# Fitting a nanobody to the strands of a DUF3303 protein

This site poses a problem of mixed chemistry. Its strands present tryptophans and tyrosines alongside lysines and glutamates, so a binder has to cover greasy rings while leaving charged groups with either water or a partner. The target is a DUF3303 domain-containing protein from a Nitrososphaeria archaeon, and the binder is a 123-residue nanobody.

Target sequence: MSSEIFEKRFLIWGLVIDQPNIIEKIAGTVRRSPKLFQLARLYYSSTGEDGKALFYVEIKSNEKNAQRLATIYENYVEVLKVWWKELDREEIYSSLRR

Starting nanobody: EVQLVESGGGLVQPGGSLRLSCAASGFNFSTQVMSWVRQAPGKGLEWVAVIQLNGKRTDYVDSVKGRFTISRDNAKKSLYLQMNSLRAEDTAVYYCARVVAPNPDSMFSFSVRGQGTLVTVSS

Co-folded model of the target and the binder:
């Protein structure tokens, strides 16, 4: 059985305005589409007193779906910057450490 | 083995132009966010520019906006920096870097592997 959609890991990350419902939007976009994304890691951190936050979403998916997710995030009014990339094996090992 | 080889540096007068190149191998270039970072004499590393996988999103440090242009050619596994209107403060060793997964305190973290290329801006 092929699982080609979920063979690779991607990181989508960026900067947001830290408003009450932004975490729900970030997580919900992934969780409402389980056929496209498997959530591996979600991280959200306030940057301090400036009312902004960094977010970090690691998924299993393919390149097309990862690009789609980044585009969806970029279109939210609270989202200021979005970047995305494929994670290689070295980076996956590093992301598991605390 | 990851390799990043920078070239195109040199001595140039203020107001001049240079184009830096970086040849990449040993990783899937087309799926990585790439960056130019620089190190001025006696200083730490400063990121200069970052570019998304498809080339459509870029960002620059404020001091170079409007003067420098980052670009990439995924088919050639190459990264470029067009530097115009050069100033003495742009004098540094320039490095090609991969953007690696961020940590909690930082939007970007960089993996620098090459020896860099020296840019000297002097009369």

All structures and outcomes here are computed predictions, not measurements. Numbering runs sequentially along each chain and follows no antibody scheme. Each mutant is made from, and compared with, the best design so far, called the template.

## 1. L53->R

First up is L53->R in CDR2, and the predicted call is sharply reduced binding. Leucine rests against target W84 and K85. Arginine keeps W84 and forms a salt bridge with target E63, but the K85 contact goes, as do hydrogen bonds from binder T31 to target E86 and from the binder's A101 backbone to target E91. The new charge pair apparently cannot pay for that disturbance, so leucine stays.

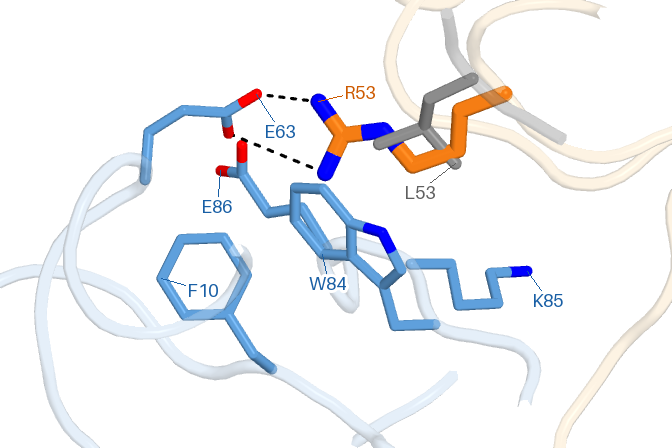
L53->R beside target E63, W84 and K85, with the old side chain in gray, the new one in orange and target residues in blue. Only one of the repeated predictions is pictured each time, with dashes for its possible hydrogen bonds; some don't hold up in repeat predictions, and the text doesn't count them.

## 2. V100->Y

With V100->Y in CDR3, predicted binding holds steady. Valine only grazes target K85 and E91, whereas tyrosine lies against E91. Meanwhile, binder P102 loses target L11 and binder M107 loses target L54. The gain and losses may simply cancel, and the template keeps valine.

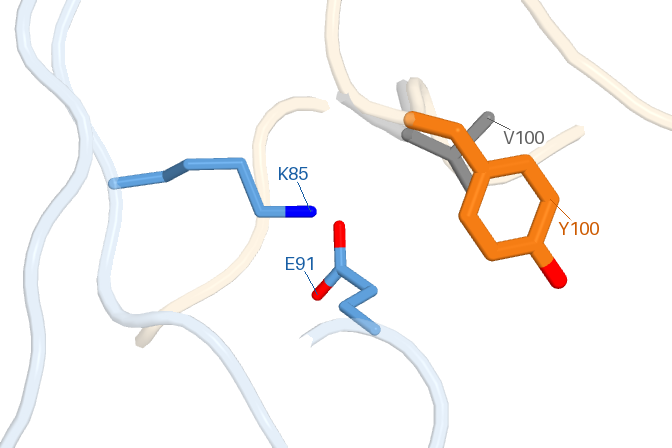
V100->Y with target K85 and E91.

## 3. Q32->R

The modelled affinity of Q32->R, in CDR1, comes out far behind the template's. Glutamine hydrogen-bonds to target K85 and to the backbone of target E86. With arginine, the nanobody cannot be placed reliably. One plausible reason is that an amide both donates and accepts hydrogen bonds, while arginine only donates and brings a positive charge toward a lysine.

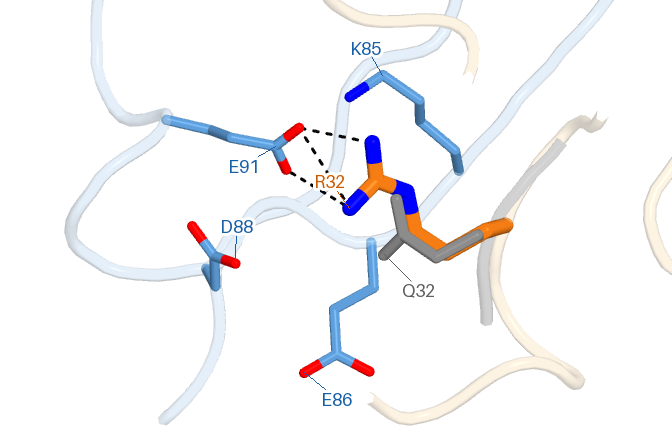
Q32->R among target K85, E86, D88 and E91.

## 4. P104->Y

According to the prediction, the CDR3 mutant P104->Y binds better than the template. Proline sits against target Y43, while tyrosine merely brushes target R98, and the backbone of binder V99 loses its hydrogen bond to target K85. These contacts do not explain the gain, though removing proline might let the loop relax. Y104 is carried forward.

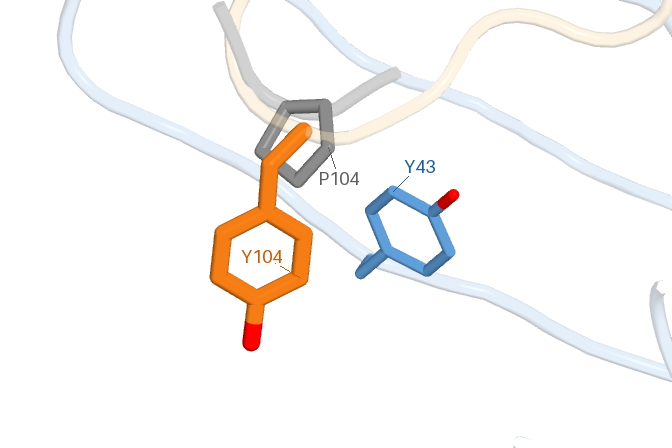
P104->Y with target Y43.

## 5. P102->Y

Next is P102->Y, also in CDR3, and the predicted call is enhanced binding. Proline touches W13 and Y56 on the target's strands. Tyrosine instead lies along a target helix, contacting E90, E91 and S94 and hydrogen-bonding to E90. A ring tipped with a hydroxyl probably suits this polar surface, since it covers the side chains while offering a carboxylate a partner. The template now has both Y102 and Y104.

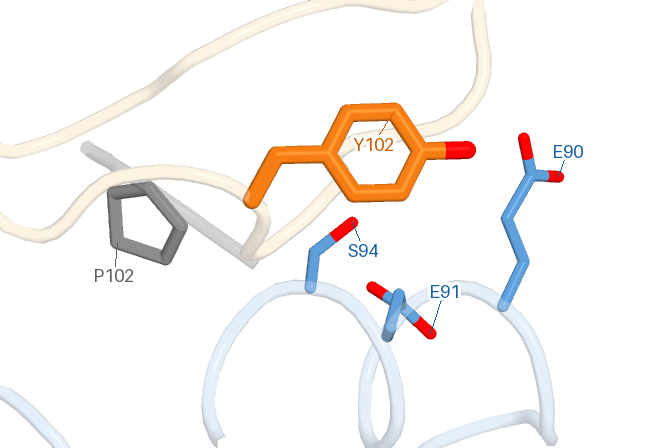
P102->Y with target E90, E91 and S94, the old binder overlaid on the new pose.

## 6. Y104->D

With Y104->D, computed binding weakens greatly. In the current template, Y104 nestles against target L11, Y43, Y56 and E58 and hydrogen-bonds to E58. Aspartate finds no lasting contact, and the nanobody shifts. Binder D59 comes off target W83, and binder Y102 loses its hydrogen bond to target E90 and its packing against E91. Aspartate is probably too short for this patch, and its charge is a poor match for E58.

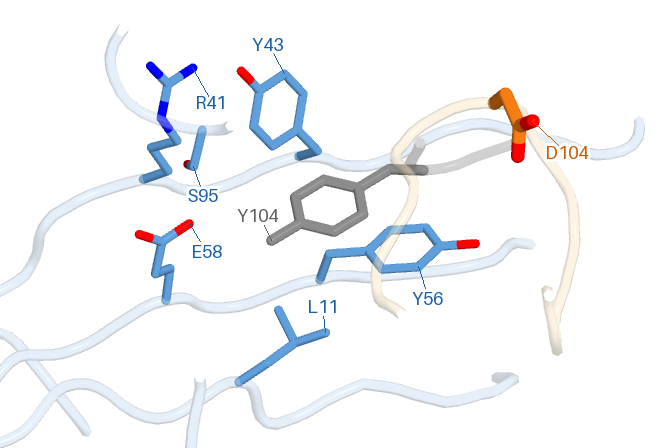
Y104->D amid target L11, Y43, Y56 and E58.

## 7. V33->G

The predicted affinity of V33->G, in CDR1, falls far short of the template's. Valine touches both W13 and W83 of the target, and the glycine mutant has no dependable binding orientation. Removing the side chain likely leaves a gap against those rings and loosens the backbone as well.

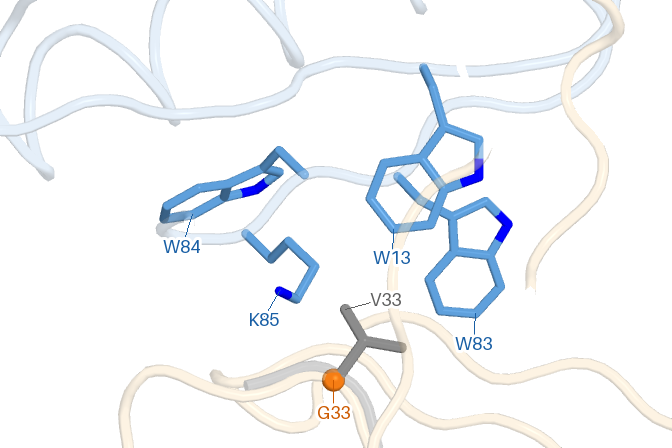
V33->G overlaid on the earlier design's pose, with target W13, W83, W84 and K85.

## 8. S106->R

The CDR3 mutant S106->R is expected to bind about as well as the template. Serine hydrogen-bonds to target Y56 through its backbone, and arginine does the same, although binder M107 slips off target L54. A main-chain bond can survive a side-chain swap, which probably explains the tolerance. Serine is retained.

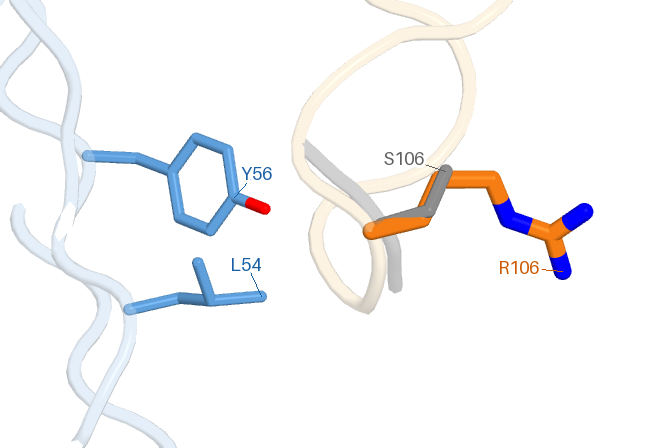
S106->R near target L54 and Y56.

## 9. S106->E

For S106->E, the predicted call is essentially no effect on binding. The backbone bond to target Y56 persists. Binder T31 adds a hydrogen bond to target E86 and binder L53 gains contact with target K85, without a clear benefit. Since either charge is accepted, this side chain seems to matter little, and the template is unchanged.

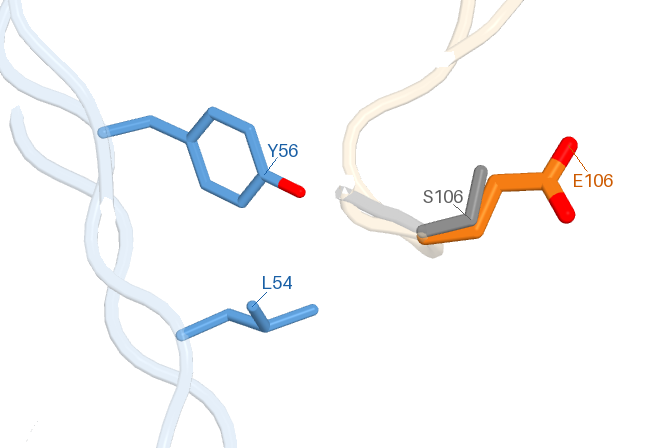
S106->E near target L54 and Y56.

## 10. Q32->W

With Q32->W, modelled binding drops steeply. Glutamine's hydrogen bonds to target K85 and E86 vanish, and tryptophan makes no stable contact in their place. The nanobody moves, breaking the backbone pairing of binder T31 with target E86 and separating binder V33 and D59 from target W13 and W83, respectively. The indole looks too bulky for a spot that fits an amide.

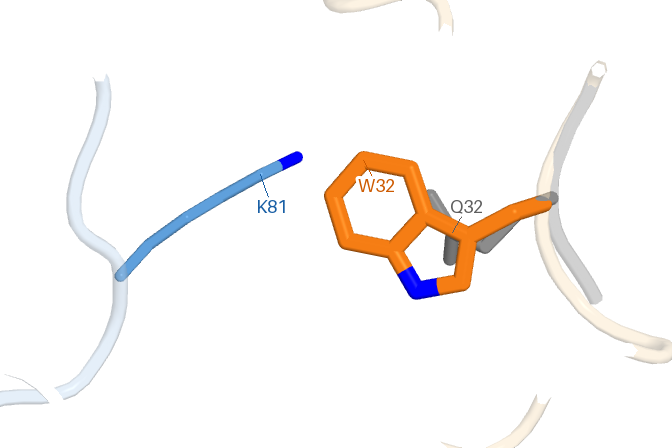
Q32->W with target K81, the old binder overlaid on the new pose.

## 11. Y104->P

Set against the template, Y104->P comes out far behind in predicted affinity. Restoring proline keeps target Y43 but gives up L11, Y56 and E58. Binder V99 regains its backbone bond to target K85, yet binder T31 and Q32 lose their bonds to the target's E86 backbone, and binder Y102 loses its bond to target E90. This loss is larger than the gain in mutant 4, suggesting that Y104 is worth more once Y102 is present.

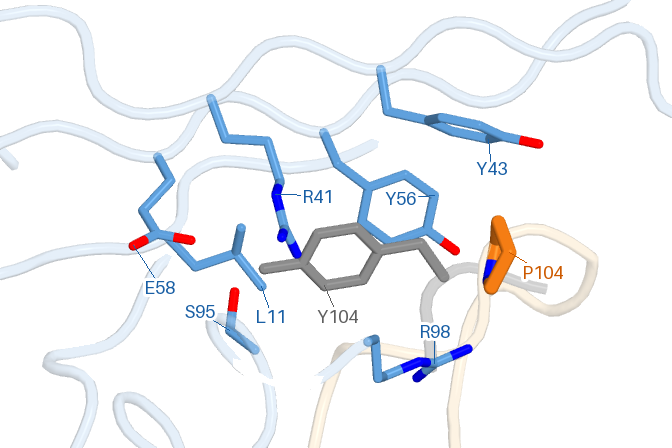
Y104->P amid target L11, Y43, Y56 and E58.

## 12. Q32->Y

According to the prediction, Q32->Y binds much worse than the template. Glutamine's bonds to target K85 and the E86 backbone give way to a complex too uncertain to read contacts from. Arginine, tryptophan and tyrosine can all form hydrogen bonds, so their shared result suggests that glutamine's size and geometry are what count.

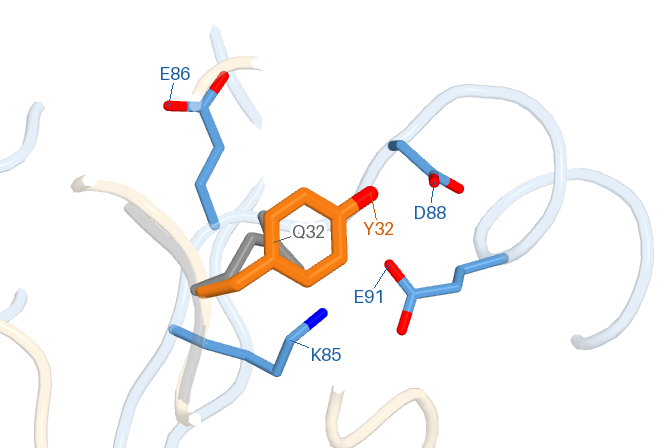
Q32->Y overlaid on the earlier design's pose, with target K85, E86, D88 and E91.

## 13. V50->E

Turning to V50->E in CDR2, the predicted call is a large loss of binding. Valine presses against target W83, and the glutamate mutant settles into no trustworthy arrangement. The likely cost is stripping water from a carboxylate to put it where a small hydrophobic group meets the ring.

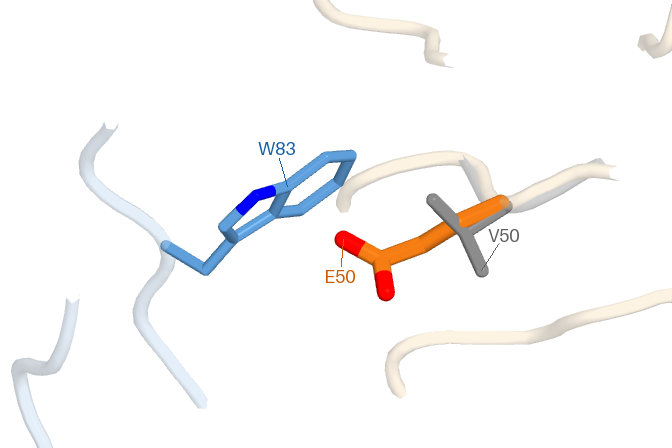
V50->E overlaid on the earlier design's pose, with target W83.

## 14. R57->D

With R57->D in CDR2, predicted binding stays about level. Arginine forms a salt bridge with target E74 and leans on target W83, while aspartate puts a like charge near E74. Binder Y102 also loses its bond to target E90, and binder M107 its contact with target K81. In return, binder T31 bonds to target E86 and binder L53 reaches target K85. The contacts do not readily explain a tie, though exposed salt bridges often contribute little. Arginine stays.

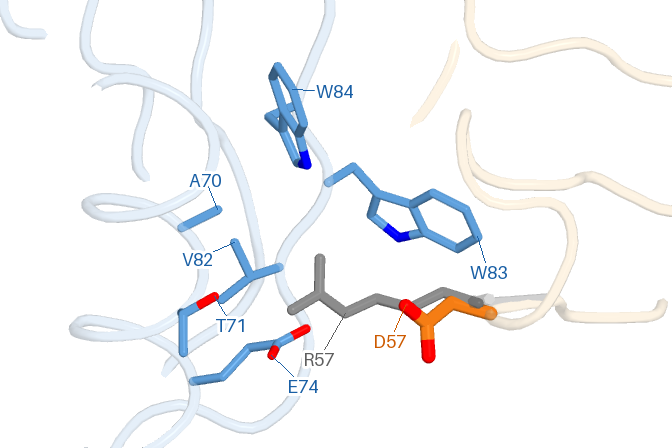
R57->D near target E74, V82, W83 and W84.

## 15. M107->L

The computed affinity of M107->L, in CDR3, comes out roughly even with the template's. Leucine preserves methionine's backbone hydrogen bond to target W13 and its contacts with G14 and L54, but misses L15 and K81. Binder R57 gains contact with target V82, while binder Q32 and Y102 lose bonds to target E86 and E90, respectively. A similar hydrophobic residue seems sufficient, but the change is not kept.

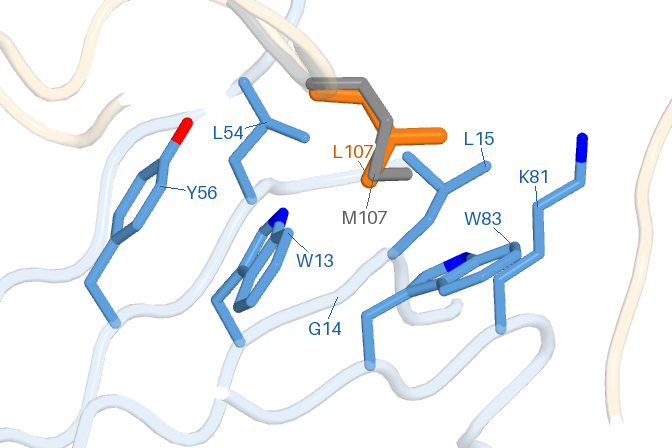
M107->L among target W13, G14, L15, L54 and K81.

## 16. L53->G

The L53->G mutant is predicted to bind better than the template. Leucine rests on target W84, whereas glycine has no persistent contact. The gains appear in CDR1, where binder N28 and T31 add hydrogen bonds to target E86 and T31 meets target E63, although binder M107 loses target L54. Removing bulk may let the neighbouring loop sit closer, which would also fit the poor result with arginine. G53 joins the template.

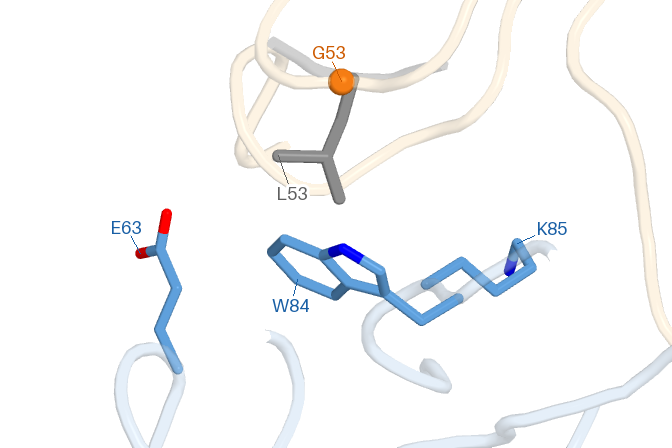
L53->G beside target E63, W84 and K85.

## 17. Q52->Y

For Q52->Y in CDR2, the predicted call is much weaker binding. Glutamine lies against target W83 and W84 and hydrogen-bonds to the W84 backbone. The tyrosine mutant yields no reliable placement. Its rigid ring probably crowds the strand and cannot reproduce the amide's bond, so glutamine stays.

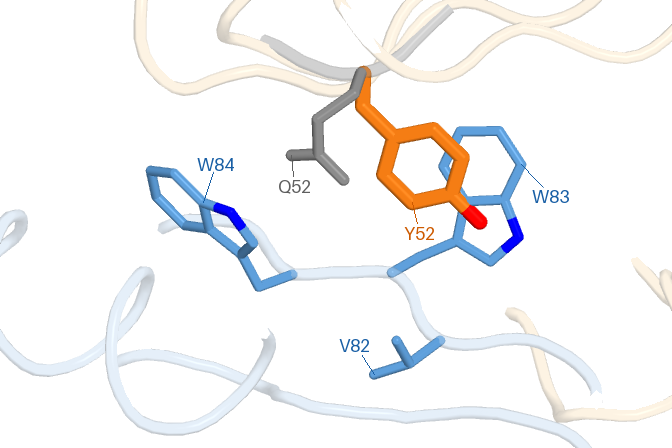
Q52->Y overlaid on the earlier design's pose, with target V82, W83 and W84.

## What this target wants

The best design is mutant 16, which combines L53->G, P102->Y and P104->Y. Its predicted binding is far better than the starting nanobody's, and its interface is modelled with confidence.

Final sequence: EVQLVESGGGLVQPGGSLRLSCAASGFNFSTQVMSWVRQAPGKGLEWVAVIQGNGKRTDYVDSVKGRFTISRDNAKKSLYLQMNSLRAEDTAVYYCARVVAYNYDSMFSFSVRGQGTLVTVSS

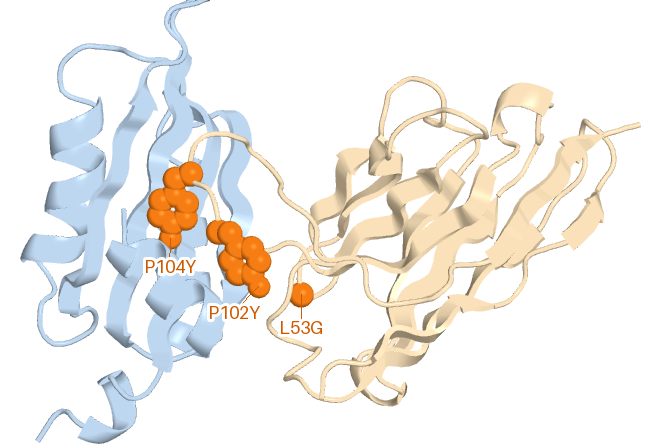
The whole final complex, with the target in pale blue, the binder in pale orange and side chains that differ from the start as orange spheres.

The predictions favor hydrophobic cover for target W13 and W83, supplied by binder V33 and V50 along with the untested V99 and F108. Beside that core, they favor glutamines at binder positions 32 and 52, whose amides reach the target's strand backbone. In CDR3 they favor tyrosines at both 102 and 104, one against the target's E90 helix and the other on its L11, Y43, Y56 and E58 patch. At binder position 53, glycine does best of the residues compared.

Binder positions 57, 100, 106 and 107 tolerate the changes tried, without a predicted gain. The things to avoid are larger side chains at 32 or 52, glycine at 33, a negative charge at 50 or 104, proline at 104 and arginine at 53. On this surface, the predictions reward close fit and well-placed hydrogen bonds more than salt bridges.